The target, a RelE/ParE family toxin from a type II toxin-antitoxin system of Flavobacteriales: MPFKIIWTSKSFEDISNIHYYLSEKFSLETANKIIDEIYKAPKTISFLEQFQVDEYRKDCRRIIIRNYKILYHSIENEIYIVRVFNTFQHPIKSL

The starting antibody Fv: VH: QVQLVQSGAEVKKPGASVKVSCKGSGYTRYIRLVHWVRQAPGQRLEWIGEIFGVDDYIKYNQKFKGRVTLTVDISASTAYMELSSLRSEDTAVYYCARLPYGSEDAIWGQGTLVTVSS VL: DVVMTQSPLSLPVTPGEPASISCRSSQSLLYLFIGNFLNWYLQKPGQSPQLLIYGASNRASGVPDRFSGSGSGTDFTLKISRVEAEDVGVYYCMQGRYSPWTFGQGTKVEIK

The site spans a helical patch that includes target Phe12, Ile35 and Tyr39, and strands carrying Ile6, His73 and Tyr80. Target Lys4, Arg57, Glu76 and Glu78 offer charged partners.

Antibody residues are marked HC (heavy chain) or LC (light chain) and numbered sequentially along each chain. Every step mutates the template, meaning the best design so far, and is compared with it. All structures and outcomes here come from computation, with no experimental measurement.

## Step 1: Two CDR-L1 rings

Q: LC Tyr31 and LC Phe37 both rest against target Phe12, and the tyrosine also hydrogen-bonds to its backbone. What does LC Tyr31Ile + LC Phe37Trp do?

A: It is predicted to diminish binding. The tryptophan still meets target Phe12, but the isoleucine finds no lasting partner, and HC Tyr101 loses its hydrogen bond to target Ser9. Removing the tyrosine ring may be the cost, though the two mutations cannot be separated.

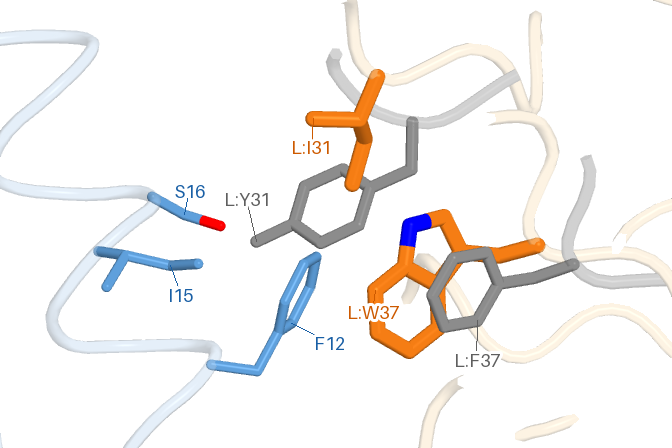
LC Tyr31Ile + LC Phe37Trp, with old side chains gray, new ones orange, and target Phe12, Ile15 and Ser16 blue. Each close-up shows one of several predicted models, with close polar atoms joined by dashes; the text counts only contacts that most of the models share.

## Step 2: Leucine to proline

Q: HC Leu33, in CDR-H1, leans on target Tyr80. How does HC Leu33Pro fare?

A: It comes out behind in the prediction. Proline keeps the contact, but HC Arg32 trades its hydrogen bond with target His73 for salt bridges to target Glu76 and Glu78, while HC Arg29 loses its own bridge. The residue's shape probably helps position the loop.

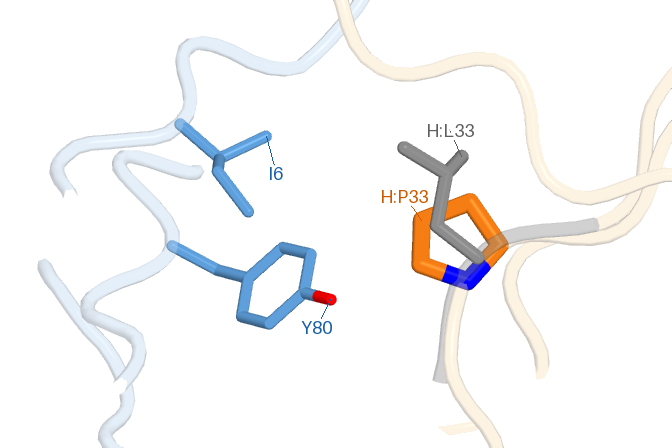
HC Leu33Pro beside target Ile6 and Tyr80.

## Step 3: Arginine to proline

Q: HC Arg32, in CDR-H1, lies against target His73 and Tyr80 and hydrogen-bonds to the histidine. What follows from HC Arg32Pro?

A: The predicted effect is negative. Proline touches only target Tyr80, likely because it lacks arginine's reach and hydrogen-bond donors.

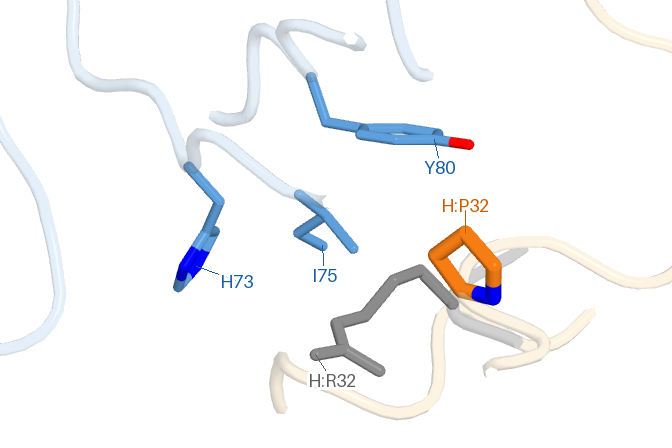
HC Arg32Pro with target His73, Ile75 and Tyr80.

## Step 4: A charge and a hydroxyl

Q: HC Tyr101, in CDR-H3, contacts target Trp7, Thr8, Ser9 and Phe12, with a hydrogen bond to the serine. HC Arg32 meets target His73 and Tyr80. What about HC Arg32Asp + HC Tyr101Phe?

A: The pair is strongly disfavored by the calculation. No reliable bound structure emerges. Aspartate may be repelled by target Glu76 and Glu78, and phenylalanine lacks a hydroxyl, so either could contribute.

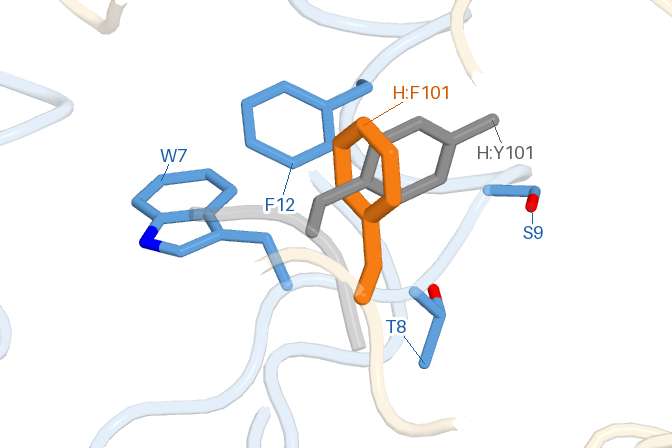
HC Tyr101Phe with target Trp7, Thr8, Ser9 and Phe12.

## Step 5: Reversing a CDR-H3 charge

Q: HC Asp105 forms a salt bridge with target Lys4. What happens with HC Asp105Arg?

A: It is predicted to be very damaging. The antibody cannot be placed with confidence, plausibly because an attractive pair becomes two positive charges.

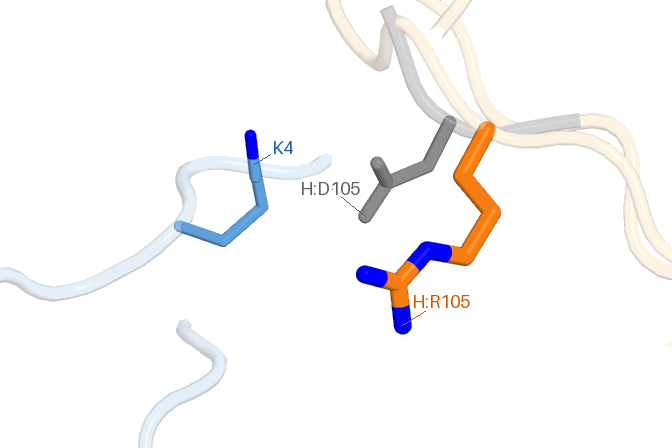
HC Asp105Arg near target Lys4.

## Step 6: Isoleucine to glutamine

Q: LC Ile34, in CDR-L1, sits against target Tyr39. How does LC Ile34Gln compare?

A: It comes out far behind in the prediction. The modelled arrangement is too uncertain to read contacts from, but a polar amide may be a poor substitute for hydrocarbon beside this ring.

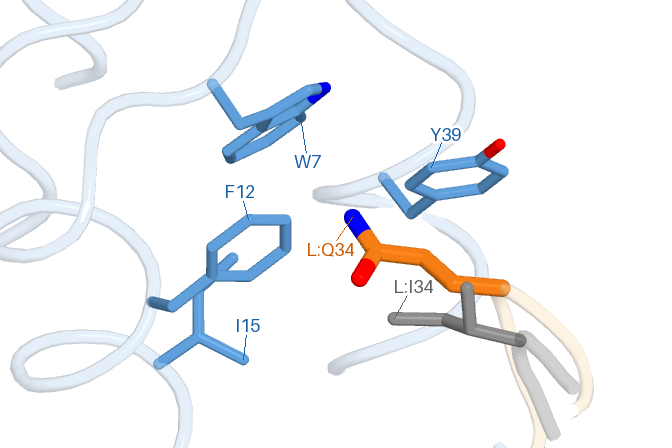
LC Ile34Gln with target Trp7, Phe12, Ile15 and Tyr39.

## Step 7: A ring in CDR-H2

Q: HC Val54 touches target His73, and its backbone hydrogen-bonds to target Arg57. What does HC Val54Phe change?

A: Predicted binding stays about the same, so the template is unchanged. The ring reaches target Asp59, Cys60, His73 and Val82, but the hydrogen bond disappears. Gain and loss may cancel.

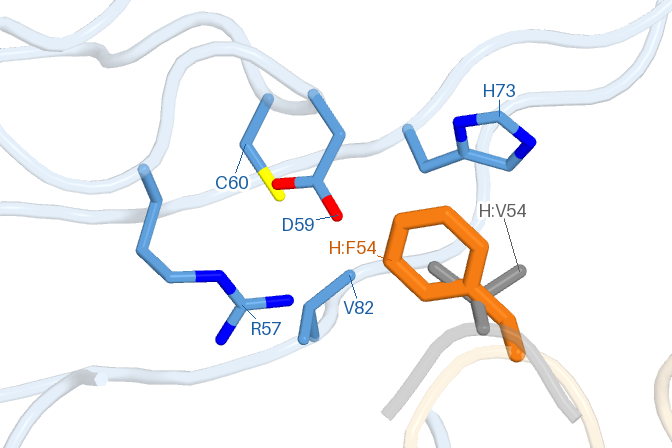
HC Val54Phe among target Arg57, Asp59, Cys60, His73 and Val82.

## Step 8: A longer acid

Q: HC Asp55, in CDR-H2, pairs with target Arg57 and touches target Val82. What is the effect of HC Asp55Glu?

A: The calculation disfavors it. The salt bridge survives, but glutamate leaves target Val82 and approaches the negative target Asp59. Its extra carbon seems to carry the charge into repulsive surroundings.

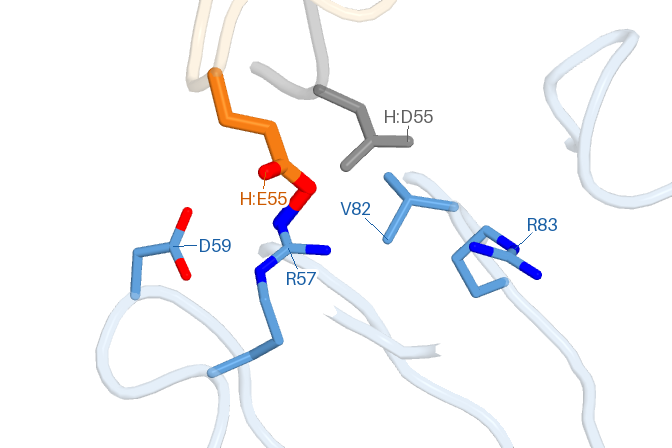
HC Asp55Glu with target Arg57, Asp59, Val82 and Arg83.

## Step 9: Phenylalanine to asparagine

Q: LC Phe33, in CDR-L1, lies on target Ile35 and Asp36. Where does LC Phe33Asn lead?

A: It is predicted to boost binding and becomes the template. The asparagine nestles against target Asn32 and hydrogen-bonds to its backbone, while LC Leu32 gains contact with target Ile15 and Ser16. A smaller, polar residue may let the loop settle closer to the helices.

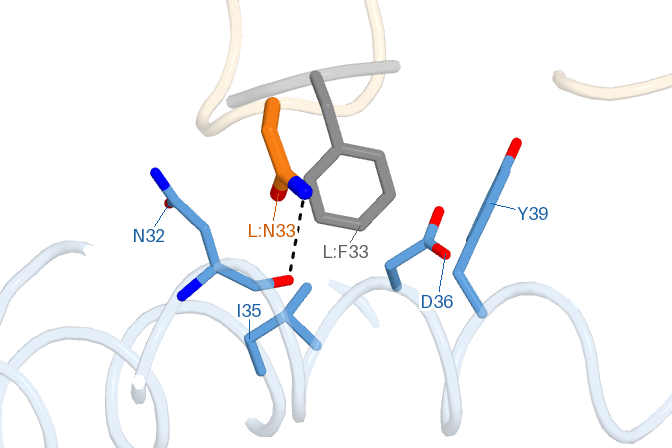
LC Phe33Asn with target Asn32, Ile35, Asp36 and Tyr39.

## Step 10: A tyrosine on each chain

Q: In this template, HC Tyr30 in CDR-H1 touches target Ile75 and Glu76, hydrogen-bonding to the latter. LC Tyr31 touches target Phe12 and Ser16 and bonds to the phenylalanine's backbone. How does HC Tyr30Asn + LC Tyr31Phe do?

A: The pair comes out ahead in the prediction, and both mutations join the template. HC Asn30 retains the target Ile75 contact and the Glu76 hydrogen bond. LC Phe31 gives up its hydrogen bond but adds target Ile15 to its neighbors. The ring may matter more than the hydroxyl there, although neither mutation can be credited alone.

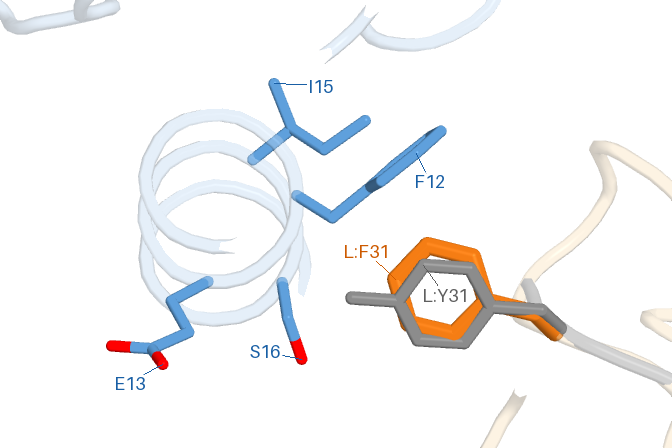
LC Tyr31Phe with target Phe12, Glu13, Ile15 and Ser16.

## Step 11: Moving a branch

Q: HC Leu33 still rests on target Tyr80. What happens with its isomer, in HC Leu33Ile?

A: The predicted effect is strongly negative. Isoleucine keeps that contact, yet HC Arg32 again swaps its target His73 hydrogen bond for the glutamates, and HC Arg29 loses its salt bridge. The parallel with proline suggests that leucine's particular shape organizes CDR-H1.

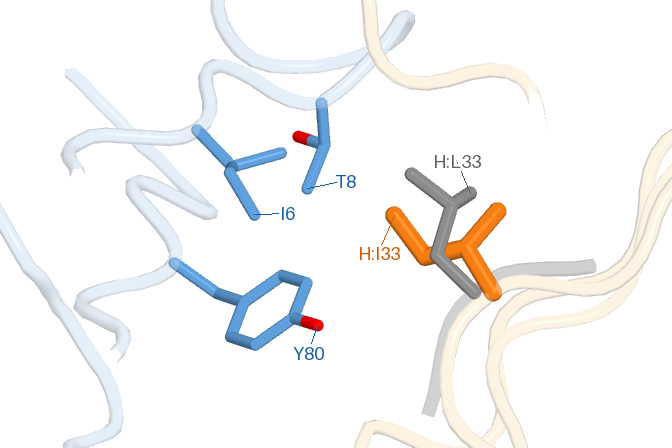
HC Leu33Ile beside target Ile6, Thr8 and Tyr80.

## Step 12: Proline and glycine in CDR-H3

Q: HC Pro100 touches target Ile6, while HC Gly102 has no regular partner. What does HC Pro100Val + HC Gly102Leu bring?

A: It is predicted to be tolerated, with no clear gain, and is not carried forward. Valine keeps the target Ile6 contact and leucine only grazes target Tyr39, so the extra bulk probably buries little surface.

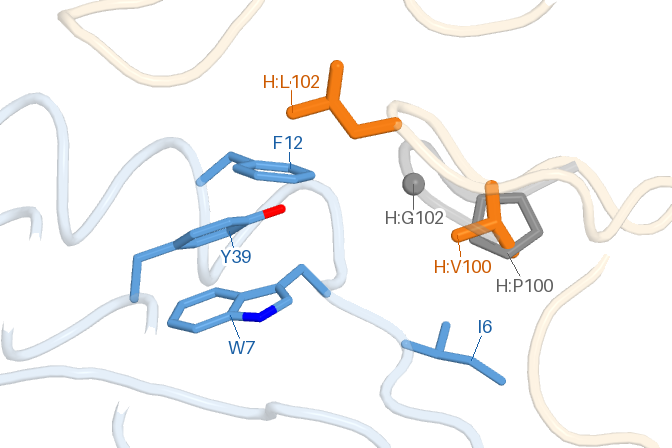
HC Pro100Val + HC Gly102Leu with target Ile6, Trp7, Phe12 and Tyr39.

## Step 13: A CDR-H2 hydroxyl

Q: HC Tyr57 lies along target Ser9 and Lys10 and hydrogen-bonds to target Glu13. How does HC Tyr57Phe fare?

A: It comes out about level in the prediction, and the template stays. The ring contacts persist without the hydrogen bond, and HC Lys59 forms a salt bridge with target Glu13, which may compensate.

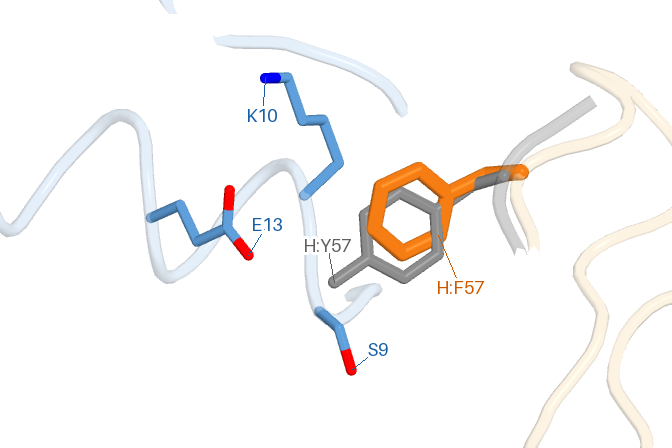
HC Tyr57Phe with target Ser9, Lys10 and Glu13.

## Step 14: CDR-H1 and CDR-H2 together

Q: HC Arg29 makes a salt bridge with target Glu76, and HC Val54 touches target His73. What results from HC Arg29Ile + HC Val54Thr?

A: The pair is predicted to diminish binding sharply. Isoleucine merely brushes target Glu76, HC Asn30 loses its hydrogen bond there, and threonine makes no consistent contact. Lost charge pairing, lost nonpolar contact or both could be responsible.

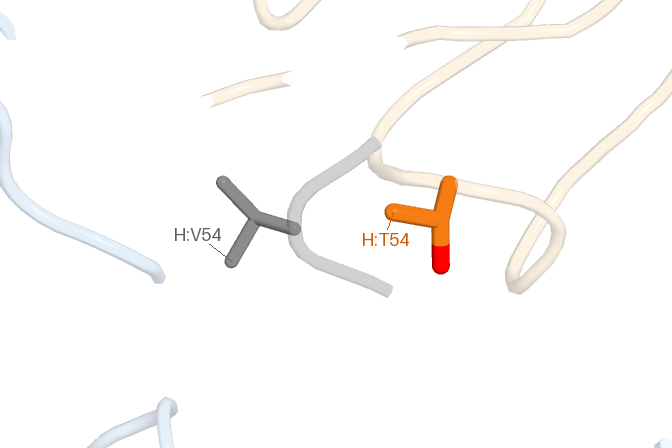
HC Val54Thr, with the old binder overlaid on the new pose and no target residue near enough to draw.

## Step 15: Proline to leucine

Q: HC Pro100, in CDR-H3, sits against target Ile6. What does HC Pro100Leu do?

A: The calculation shows essentially no change, and proline stays. Leucine meets target Ile6 as valine does, while HC Leu33 slips off target Tyr80. This position appears to accept several nonpolar shapes.

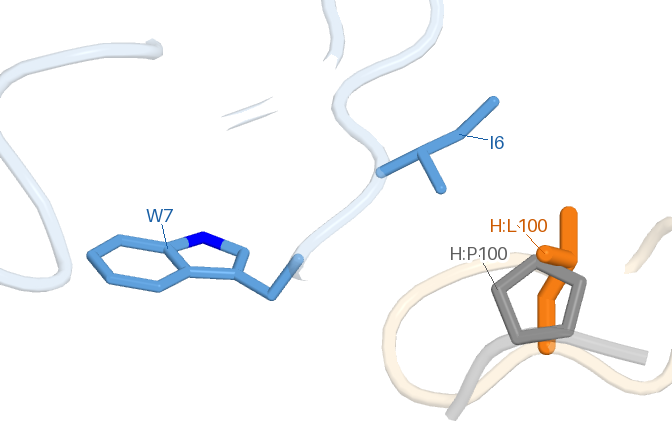
HC Pro100Leu beside target Ile6 and Trp7.

## The resulting design

The best design carries HC Tyr30Asn + LC Tyr31Phe + LC Phe33Asn. It comes out far ahead of the start in the prediction, with a confidently modelled interface.

Its sequence: VH: QVQLVQSGAEVKKPGASVKVSCKGSGYTRNIRLVHWVRQAPGQRLEWIGEIFGVDDYIKYNQKFKGRVTLTVDISASTAYMELSSLRSEDTAVYYCARLPYGSEDAIWGQGTLVTVSS VL: DVVMTQSPLSLPVTPGEPASISCRSSQSLLFLNIGNFLNWYLQKPGQSPQLLIYGASNRASGVPDRFSGSGSGTDFTLKISRVEAEDVGVYYCMQGRYSPWTFGQGTKVEIK

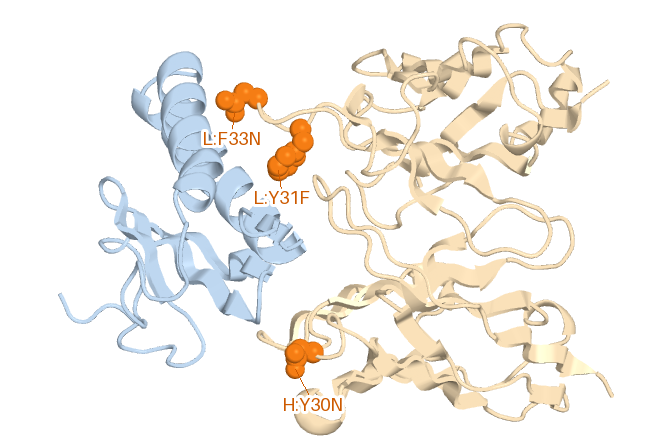
The whole final complex, with the target pale blue, the antibody pale orange and side chains that differ from the start as orange spheres.

## What this target wants

On the helical patch, the predictions favor rings at LC 31 and LC 37 around target Phe12, nonpolar LC Ile34 beside target Tyr39, and a small hydrogen-bonding residue at LC 33. Along the strands, they favor HC Arg32 at target His73 and specifically leucine at HC 33, with HC Phe52 and HC Arg98 also engaging target Tyr80. Asparagine suits HC 30, at least alongside LC Phe31.

The favored designs match charges: HC Asp105 with target Lys4, the short HC Asp55 with target Arg57, and HC Arg29 with target Glu76. There is predicted room for valine or leucine at HC 100 and for phenylalanine at HC 54 or HC 57.

The calculations argue against reversing the charge at HC 105, lengthening the acid at HC 55, placing a polar amide at LC 34, and reshaping CDR-H1 with proline at HC 32 or HC 33 or isoleucine at HC 33.